The target is a bacterial carbamoyl-phosphate synthase of the glutamine-hydrolyzing kind, or possibly one domain of it. The site is largely hydrophobic, made up of a strand, the helices around it and several loops that carry polar groups.

Target sequence: MVNSTLKKFLINKIPVFGICLGHQLLAHALNCKTKKMHKGHRGANHPVKNLKTSKVEITSQNHGFEVIKKSIPKNVEITHVSLFDNSIEGISSKKSIAFSVQYHPEASPGPHDSNYMFNKFINLIKENAKKNGY

Starting design, an 88-residue minibinder: QSRNYGILIVPKPKDFEKGKIYFYLGSENRPEPIGVPASSFSELKKVLKEKEDEMDEGEKEAAKQLLKMIKNSSDEEFEELLKILKNQ

The predicted pose of the binder on its target:
Amino acid sequence: MVNSTLKKFLINKIPVFGICLGHQLLAHALNCKTKKMHKGHRGANHPVKNLKTSKVEITSQNHGFEVIKKSIPKNVEITHVSLFDNSIEGISSKKSIAFSVQYHPEASPGPHDSNYMFNKFINLIKENAKKNGY
Amino acid sequence: QSRNYGILIVPKPKDFEKGKIYFYLGSENRPEPIGVPASSFSELKKVLKEKEDEMDEGEKEAAKQLLKMIKNSSDEEFEELLKILKNQ
């Protein structure tokens, strides 16, 4: 039910930002597959590499499922990976205004501004509006 | 910890209730997320408080994280986002 609603958002170019469970729901809506991890990721101080910036973010994790790398379709880009096991920690759609992270960005020791992930989402919306005449 | 939660931020003022953005709070223990429509961050904070009695632990955690994400966001920023979405 949530998956069909989310697919409608993606088809209609409605901006979507997913976190943790929302990352897995977005991945499924983008036709990726997920699998249960043997032990999962739980705890603070989990290094995640942002593949677009090459920077490492120290993250807080609490999940038992991961997106299967070989299930990623051509229109989906992997944006973040765990440095512990190379599992997917973030994705972005090439066709729709959608991205997600598996980790909890609000607990990261990164920028002092608690809004930084929301600001990234707003900036993505603004950039897409400019590109498409919004 | 029942912390497998999700936040879907969906700015959709044209197709749902005009002038609102829908925030969906998901929990692994619910078949559907709770939709929280809001026309401002101030309203979002109020509605989250009003719906607290309907939320399970996962939904409450999602709400807490959403509130952290918008802690320093202004209602003027919300209005700018709505304007961008209207003018597409």

Every structure and every effect on binding described here is computed, and none is measured. Each candidate is made from the best design so far and compared with it. Swaps are always in the binder, and residues belong to the binder unless marked as the target's. The starting design has no reliably predicted position on the target.

The first candidate carries Tyr5→Ser + Glu28→Lys, and the modelled interface deteriorates. The swaps remove an aromatic ring from the first strand and reverse a charge in a loop. Neither design docks convincingly, so no contacts explain the result, and the starting design stays.

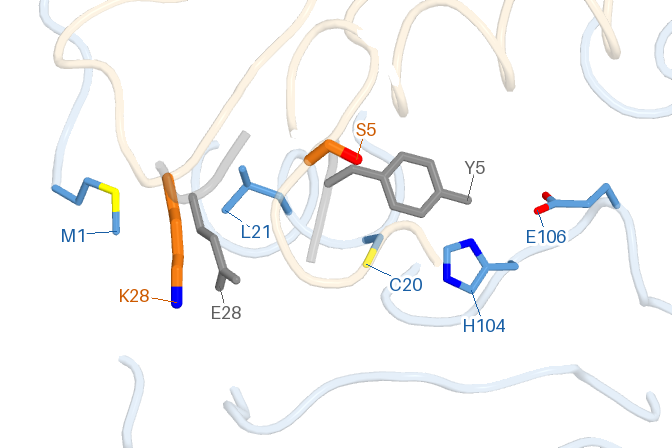
Tyr5→Ser + Glu28→Lys near target Met1, Cys20, Leu21, His104 and Glu106, with old side chains gray, new ones orange and target residues blue. Throughout, dashed lines are the polar contacts of just the one model drawn; the text follows the consensus of the predictions, so the two can differ.

With Arg3→Tyr + Tyr5→Leu + Ile9→Val + Phe41→Tyr, the modelled interface deteriorates. A loop loses a charge, two side chains on the first strand shrink, and the second helix gains a hydroxyl. The placement remains too uncertain to assign a cause.

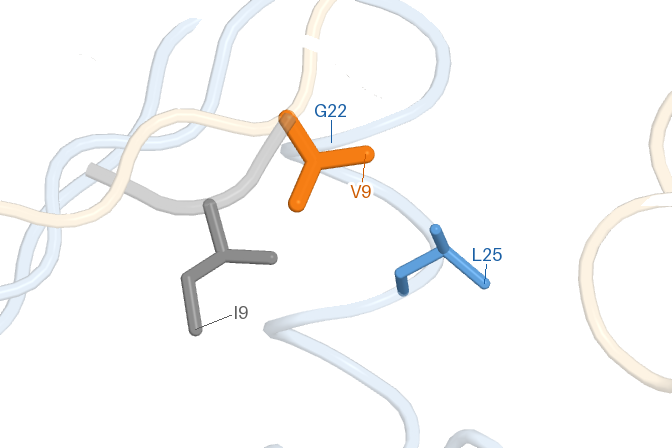
Ile9→Val near target Gly22 and Leu25, with the old binder overlaid on the new pose.

Lys71→Asp makes the modelled interface deteriorate. A long, positive loop residue becomes short and negative, but without a dependable pose we cannot say what either faces.

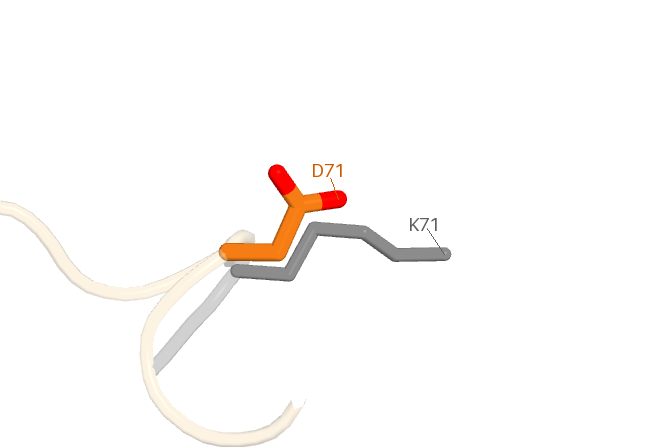
Lys71→Asp, with the old binder overlaid on the new pose and no target residue near enough to draw.

Under Leu8→Lys + Asn72→His, the modelled interface deteriorates. The first strand trades a hydrophobic side chain for a charge, and a loop gains a ring. Docking is still unresolved, and the starting design remains the best so far.

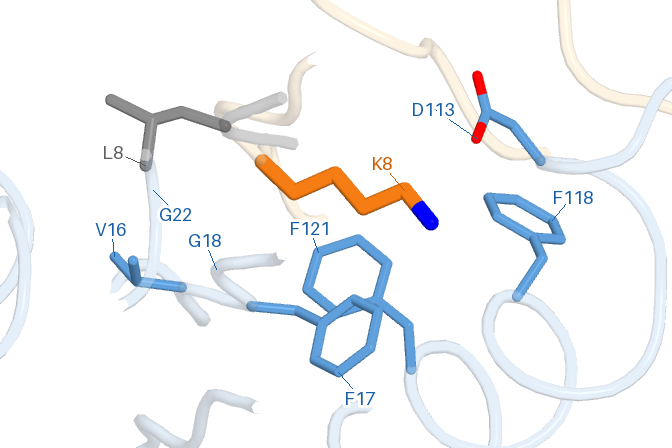
Leu8→Lys near target Val16, Phe17, Gly18, Phe118 and Phe121.

Next comes Asn4→Gln + Gly26→Leu + Gln65→Ser + Ser73→Glu, and the modelled interface improves greatly. A well-defined pose appears. Gln4, in a loop, hydrogen-bonds to target Gln24 and rests against target Cys20, Leu21 and His63. Leu26, on the second strand, offers a hydrophobic side chain to target Leu21 and Leu25 where glycine had none. Ser65 in the third helix hydrogen-bonds to target Glu106, and the loop residue Glu73 lies against target Phe118. No single swap can take the credit, and all four are carried forward.

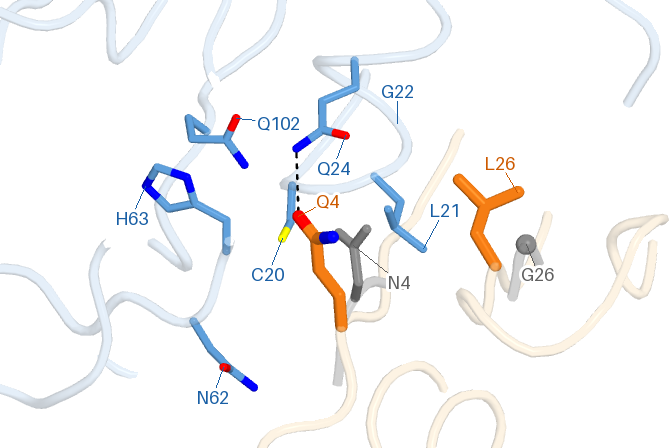
Asn4→Gln + Gly26→Leu beside target Cys20, Leu21, Gln24 and His63.

The modelled interface of Gln4→Leu + Pro13→Met + Glu73→Asn + Leu85→Phe deteriorates. Leucine cannot hydrogen-bond to target Gln24 and keeps only the contact with target His63, while Met13 merely grazes target Ile14, which proline rested against. Asn73 adds a hydrogen bond to target Asn119, and Phe85 stays on target Ile125. The losses may outweigh the gains, and the set is dropped.

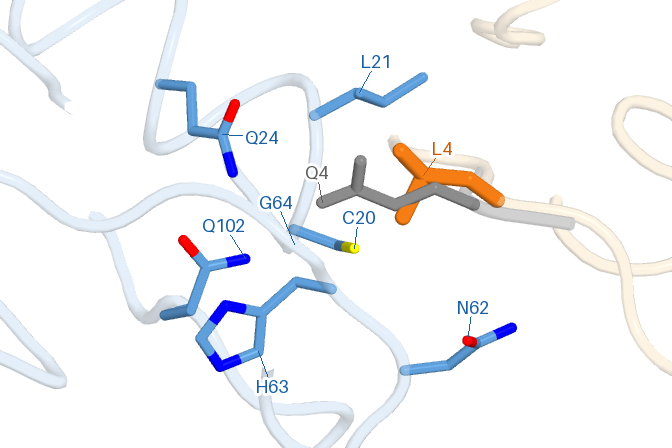
Gln4→Leu near target Cys20, Leu21, Gln24 and His63.

With Ser2→Asn + Gln4→Asn + Gly6→Phe + Ser65→Glu, the modelled interface deteriorates sharply, and the defined pose is gone. Gly6, on the first strand, had lain just alongside target residues Ile19 to Gly22, where a ring may not fit. Glu65 also brings a negative charge to a position that had bonded to target Glu106. Either could contribute.

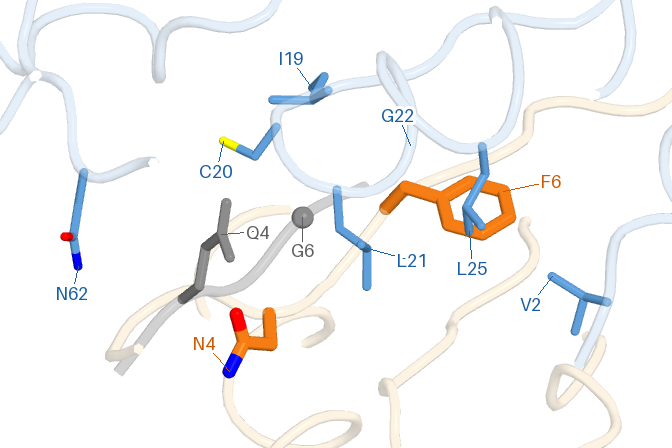
Gln4→Asn + Gly6→Phe near target Ile19, Cys20, Leu21 and Gly22.

For Pro11→Ala + Leu81→Ala, the modelled interface improves. Proline has no backbone NH to donate, whereas alanine does. Ala11, just past the first strand, gives up contact with target Phe121 but still touches target Pro15 and now forms a backbone hydrogen bond with it. In the fourth helix, Ala81 meets target Phe118 and Ile122 where leucine met target Ile122 and Ile125, perhaps letting the helix settle differently. The pair becomes part of the best design so far.

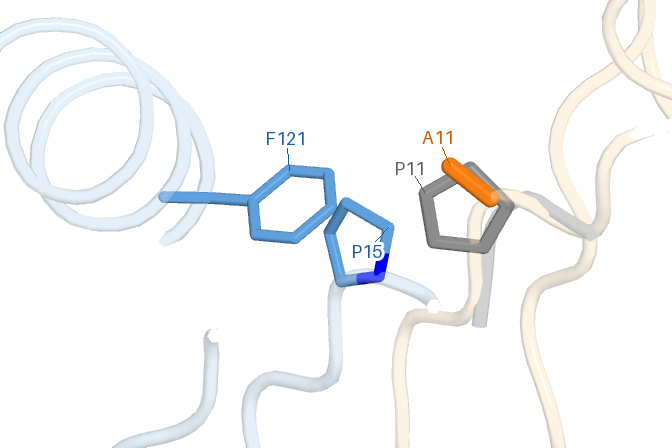
Pro11→Ala beside target Pro15 and Phe121.

Gly6→Asn + Ala81→Leu causes the modelled interface to deteriorate severely. Asn6 makes its own hydrogen bond to the backbone of target Leu21, but Tyr5 loses its backbone bond to that residue, and Gln4 loses target Gln24. Leu81 touches target Ile125 in place of target Phe118 and Ile122. A side chain at position 6 plausibly disturbs the strand pairing, although the other swap clouds the comparison.

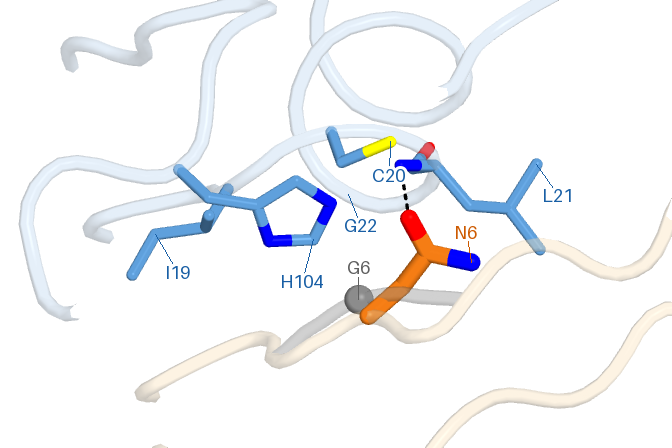
Gly6→Asn against target Ile19, Cys20, Leu21 and Gly22.

Ile21→Met + Glu28→Trp + Pro33→Leu + Glu77→His leaves the modelled interface essentially unchanged. His77 in the fourth helix reaches target Asn119 and Ile122, where glutamate had no steady partner, but Met21 on the second strand loosens isoleucine's contact with target Phe118. Trp28 only brushes target Leu21, and Leu33 shifts from target Met1 to Val2. Gains and losses may cancel, and nothing is kept.

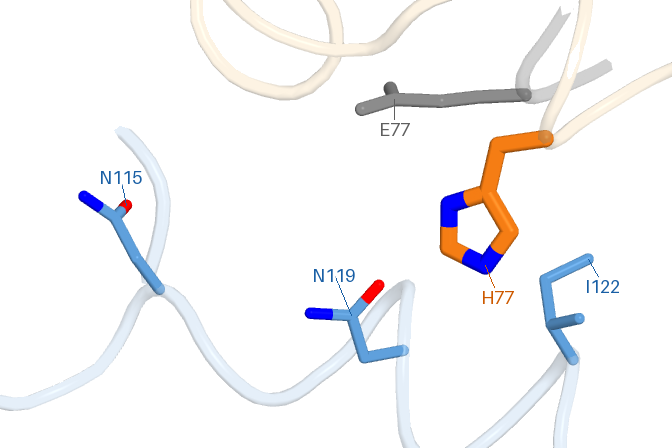
Glu77→His near target Asn115, Asn119 and Ile122.

With Gln4→Asn alone, the modelled interface holds about level. The shorter amide still hydrogen-bonds to target Gln24 and also touches target Leu21. Either length appears acceptable, so this swap probably did not by itself cause the earlier loss of pose. Gln4 stays.

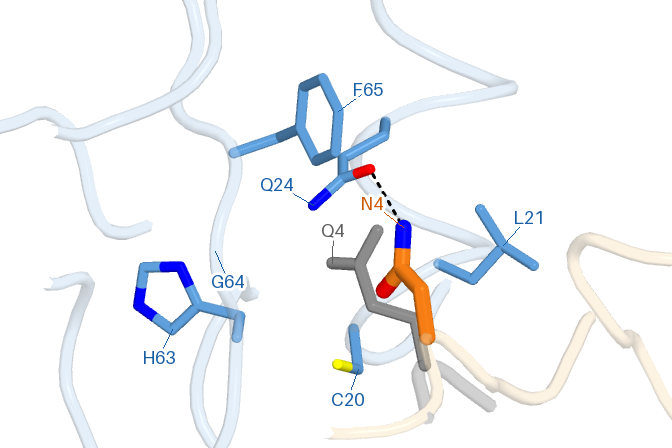
Gln4→Asn near target Leu21, Gln24 and His63.

After Lys12→Glu + Leu85→Gly, the modelled interface deteriorates substantially. Glu12 keeps the loop's contact with target Phe9 and adds target Ile14, whereas Gly85 loses hold of target Ile125. Glycine removes hydrophobic surface and tends to destabilize helices, which makes it a likely culprit, though the charge reversal is not tested separately.

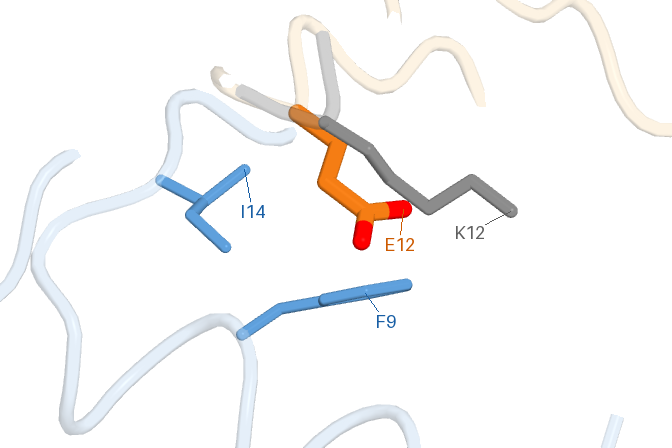
Lys12→Glu beside target Phe9 and Ile14.

Phe16→Val makes the modelled interface improve. Neither side chain, in the first helix, touches the target consistently, so the effect is presumably indirect. Elsewhere, Tyr5 gains a hydrogen bond to target Asn62, Gln4 reaches target Phe65, Lys12 reaches target Ile14, and Ser65 loses its bond to target Glu106. Val16 is carried forward.

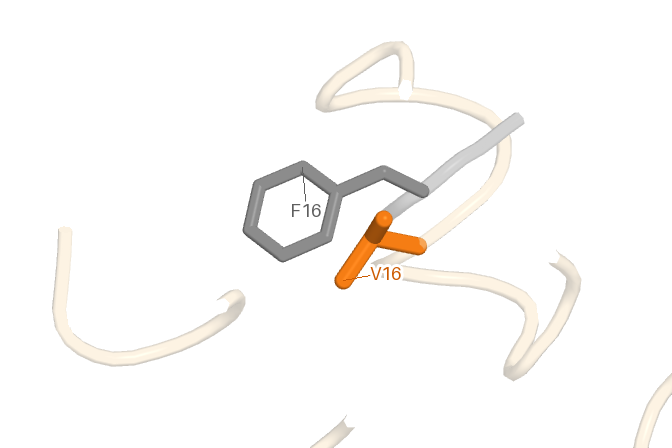
Phe16→Val, with no target residue close enough to be shown.

The modelled interface of Ser65→Phe + Lys68→Tyr is much the same as before. On the third helix, Phe65 exchanges serine's hydrogen bond to target His104 for packing against target Ile19, His104 and Pro105. Tyr68 bonds to the backbone of target Ala107, which lysine only skimmed. However, Ile7 loses its packing against target Ile19 and Met69 loses target Pro105, so the rings may simply displace their neighbours. Neither is adopted.

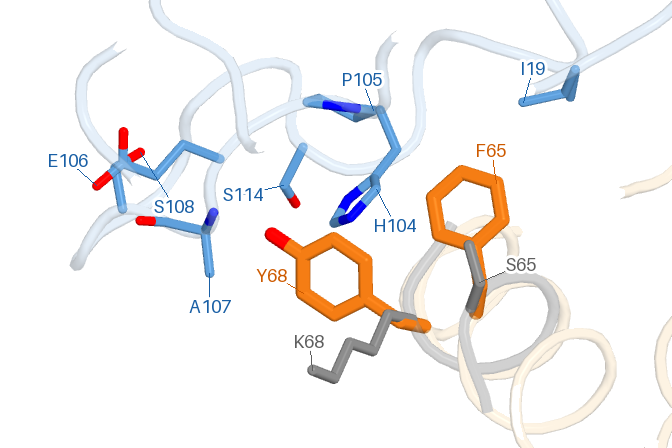
Ser65→Phe + Lys68→Tyr near target Ile19, His104, Pro105, Glu106 and Ala107.

With Gly6→Ile, the modelled interface deteriorates drastically, and no reliable pose remains. This swap isolates position 6. Together with the phenylalanine and asparagine candidates, it suggests that the binder strand runs too close to target residues Ile19 to Gly22 to accommodate these side chains, polar or hydrophobic.

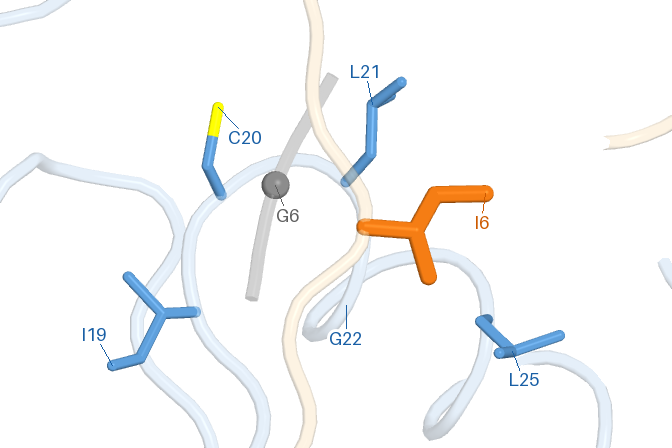
Gly6→Ile near target Ile19, Cys20, Leu21 and Gly22.

Val10→Ile + Met69→Phe is the next candidate, and its modelled interface deteriorates markedly. Ile10 on the first strand keeps target Phe9 and adds target Val16. Phe69 in the third helix keeps target Ile19, Pro105 and Met117 and adds target Phe17. These contacts do not explain the decline, though crowding is possible, as Gln4 shifts and Tyr5 loses target Asn62.

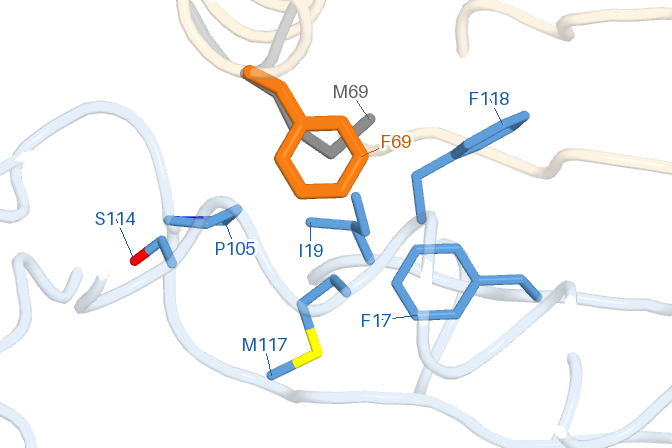
Met69→Phe among target Phe17, Ile19, Pro105 and Met117.

Given Ala11→Gln + Lys68→Ala + Glu73→Ile + Ile84→Trp, the modelled interface deteriorates steeply. Gln11 preserves the backbone bond and packing with target Pro15, and Ala68 touches target Glu106. Ile73 leaves target Ser114 and Asn115 for target Phe118. In the fourth helix, Trp84 keeps target Lys126 but trades target Ile122 for Ala129. Poorer seating along the target helix is one possible reading, and the set is discarded.

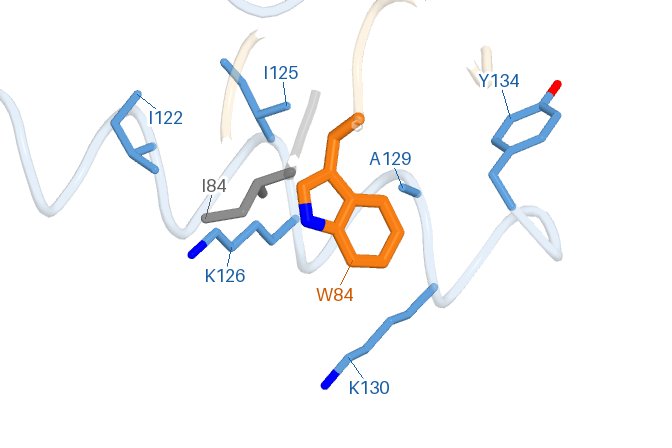
Ile84→Trp near target Ile122, Ile125, Lys126 and Ala129.

With Ala11→Ser, the modelled interface deteriorates heavily. The backbone bond to target Pro15 survives, but the packing against it is lost, as is the bond from Tyr5 to target Asn62. A hydroxyl probably suits this nonpolar spot less well than a plain methyl group, so the backbone bond alone seems insufficient. Ala11 stays.

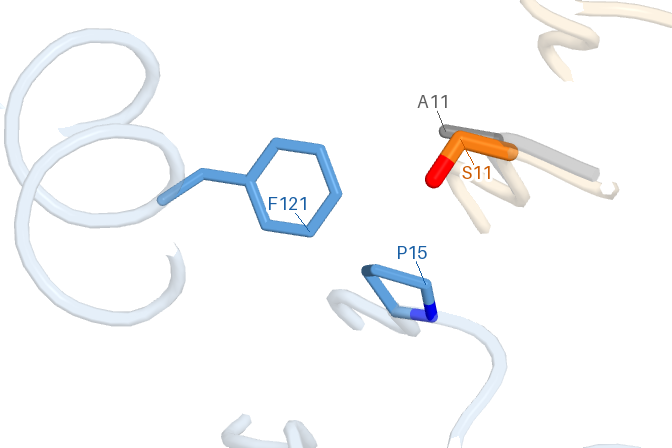
Ala11→Ser beside target Pro15 and Phe121.

For Phe41→Met, the modelled interface deteriorates. Both side chains reach target Phe118 from the second helix, but a rigid aromatic ring may fit that partner, or support the binder's core, better than a flexible chain. Ser65 also moves its hydrogen bond from target His104 to Glu106. Phe41 is retained.

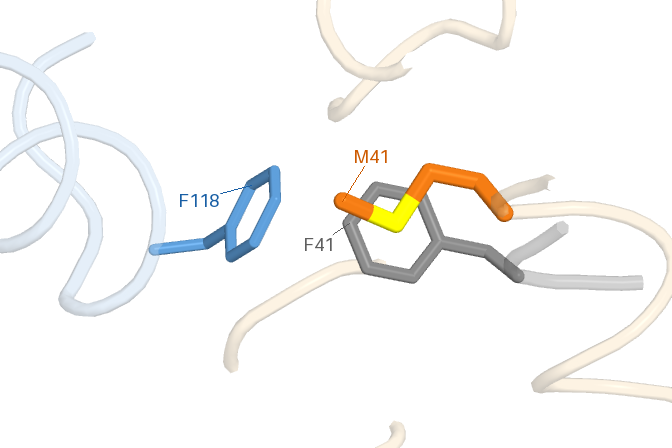
Phe41→Met against target Phe118.

The best design overall carries Asn4→Gln + Pro11→Ala + Phe16→Val + Gly26→Leu + Gln65→Ser + Ser73→Glu + Leu81→Ala. Its modelled interface is confidently placed and greatly improved over the start.

Final sequence: QSRQYGILIVAKPKDVEKGKIYFYLLSENRPEPIGVPASSFSELKKVLKEKEDEMDEGEKEAAKSLLKMIKNESDEEFEEALKILKNQ

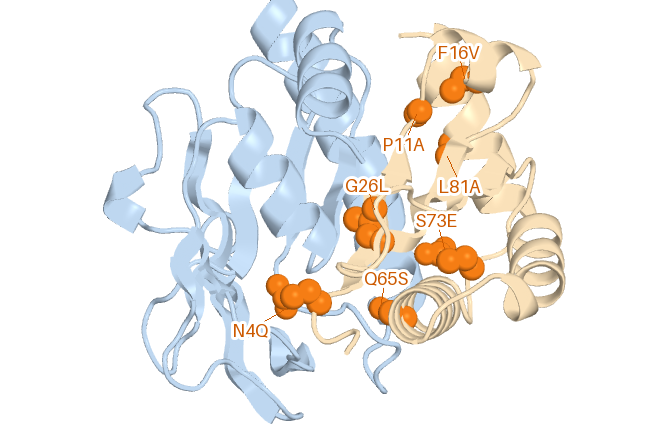
The whole final complex, with the target pale blue, the binder pale orange and side chains that differ from the start as orange spheres.

What the predictions favor on this target is a closely paired strand with hydrophobic packing beside it. Binder Tyr5, Ile7, Ile9 and Ala11 form backbone hydrogen bonds with target Leu21, Ile19, Phe17 and Pro15, respectively. Position 6 calls for glycine, and position 11 for a small nonpolar residue with a free backbone NH. At position 4, either glutamine or asparagine can supply an amide to target Gln24.

Around that strand, the favored design places Leu26 on target Leu21 and Leu25, Phe23 and Phe41 on target Phe118, and Met69 on target Ile19, Pro105 and Met117. A small Ala81 and the aliphatic Ile84 and Leu85 cover the target helix from Phe118 to Lys126, while the polar Ser65, Glu73 and Glu77 meet target His104, Ser114 and Asn115. Most of these preferences rest on grouped swaps or final contacts alone. Away from the interface, valine is preferred to phenylalanine at position 16.

The predictions argue most directly against a side chain at position 6, serine at 11 and methionine at 41. Grouped swaps also caution against glycine at 85 and extra bulk at 10, 69, 81 or 84. Above all, they favor preserving the close fit of the strand over adding contacts with larger side chains.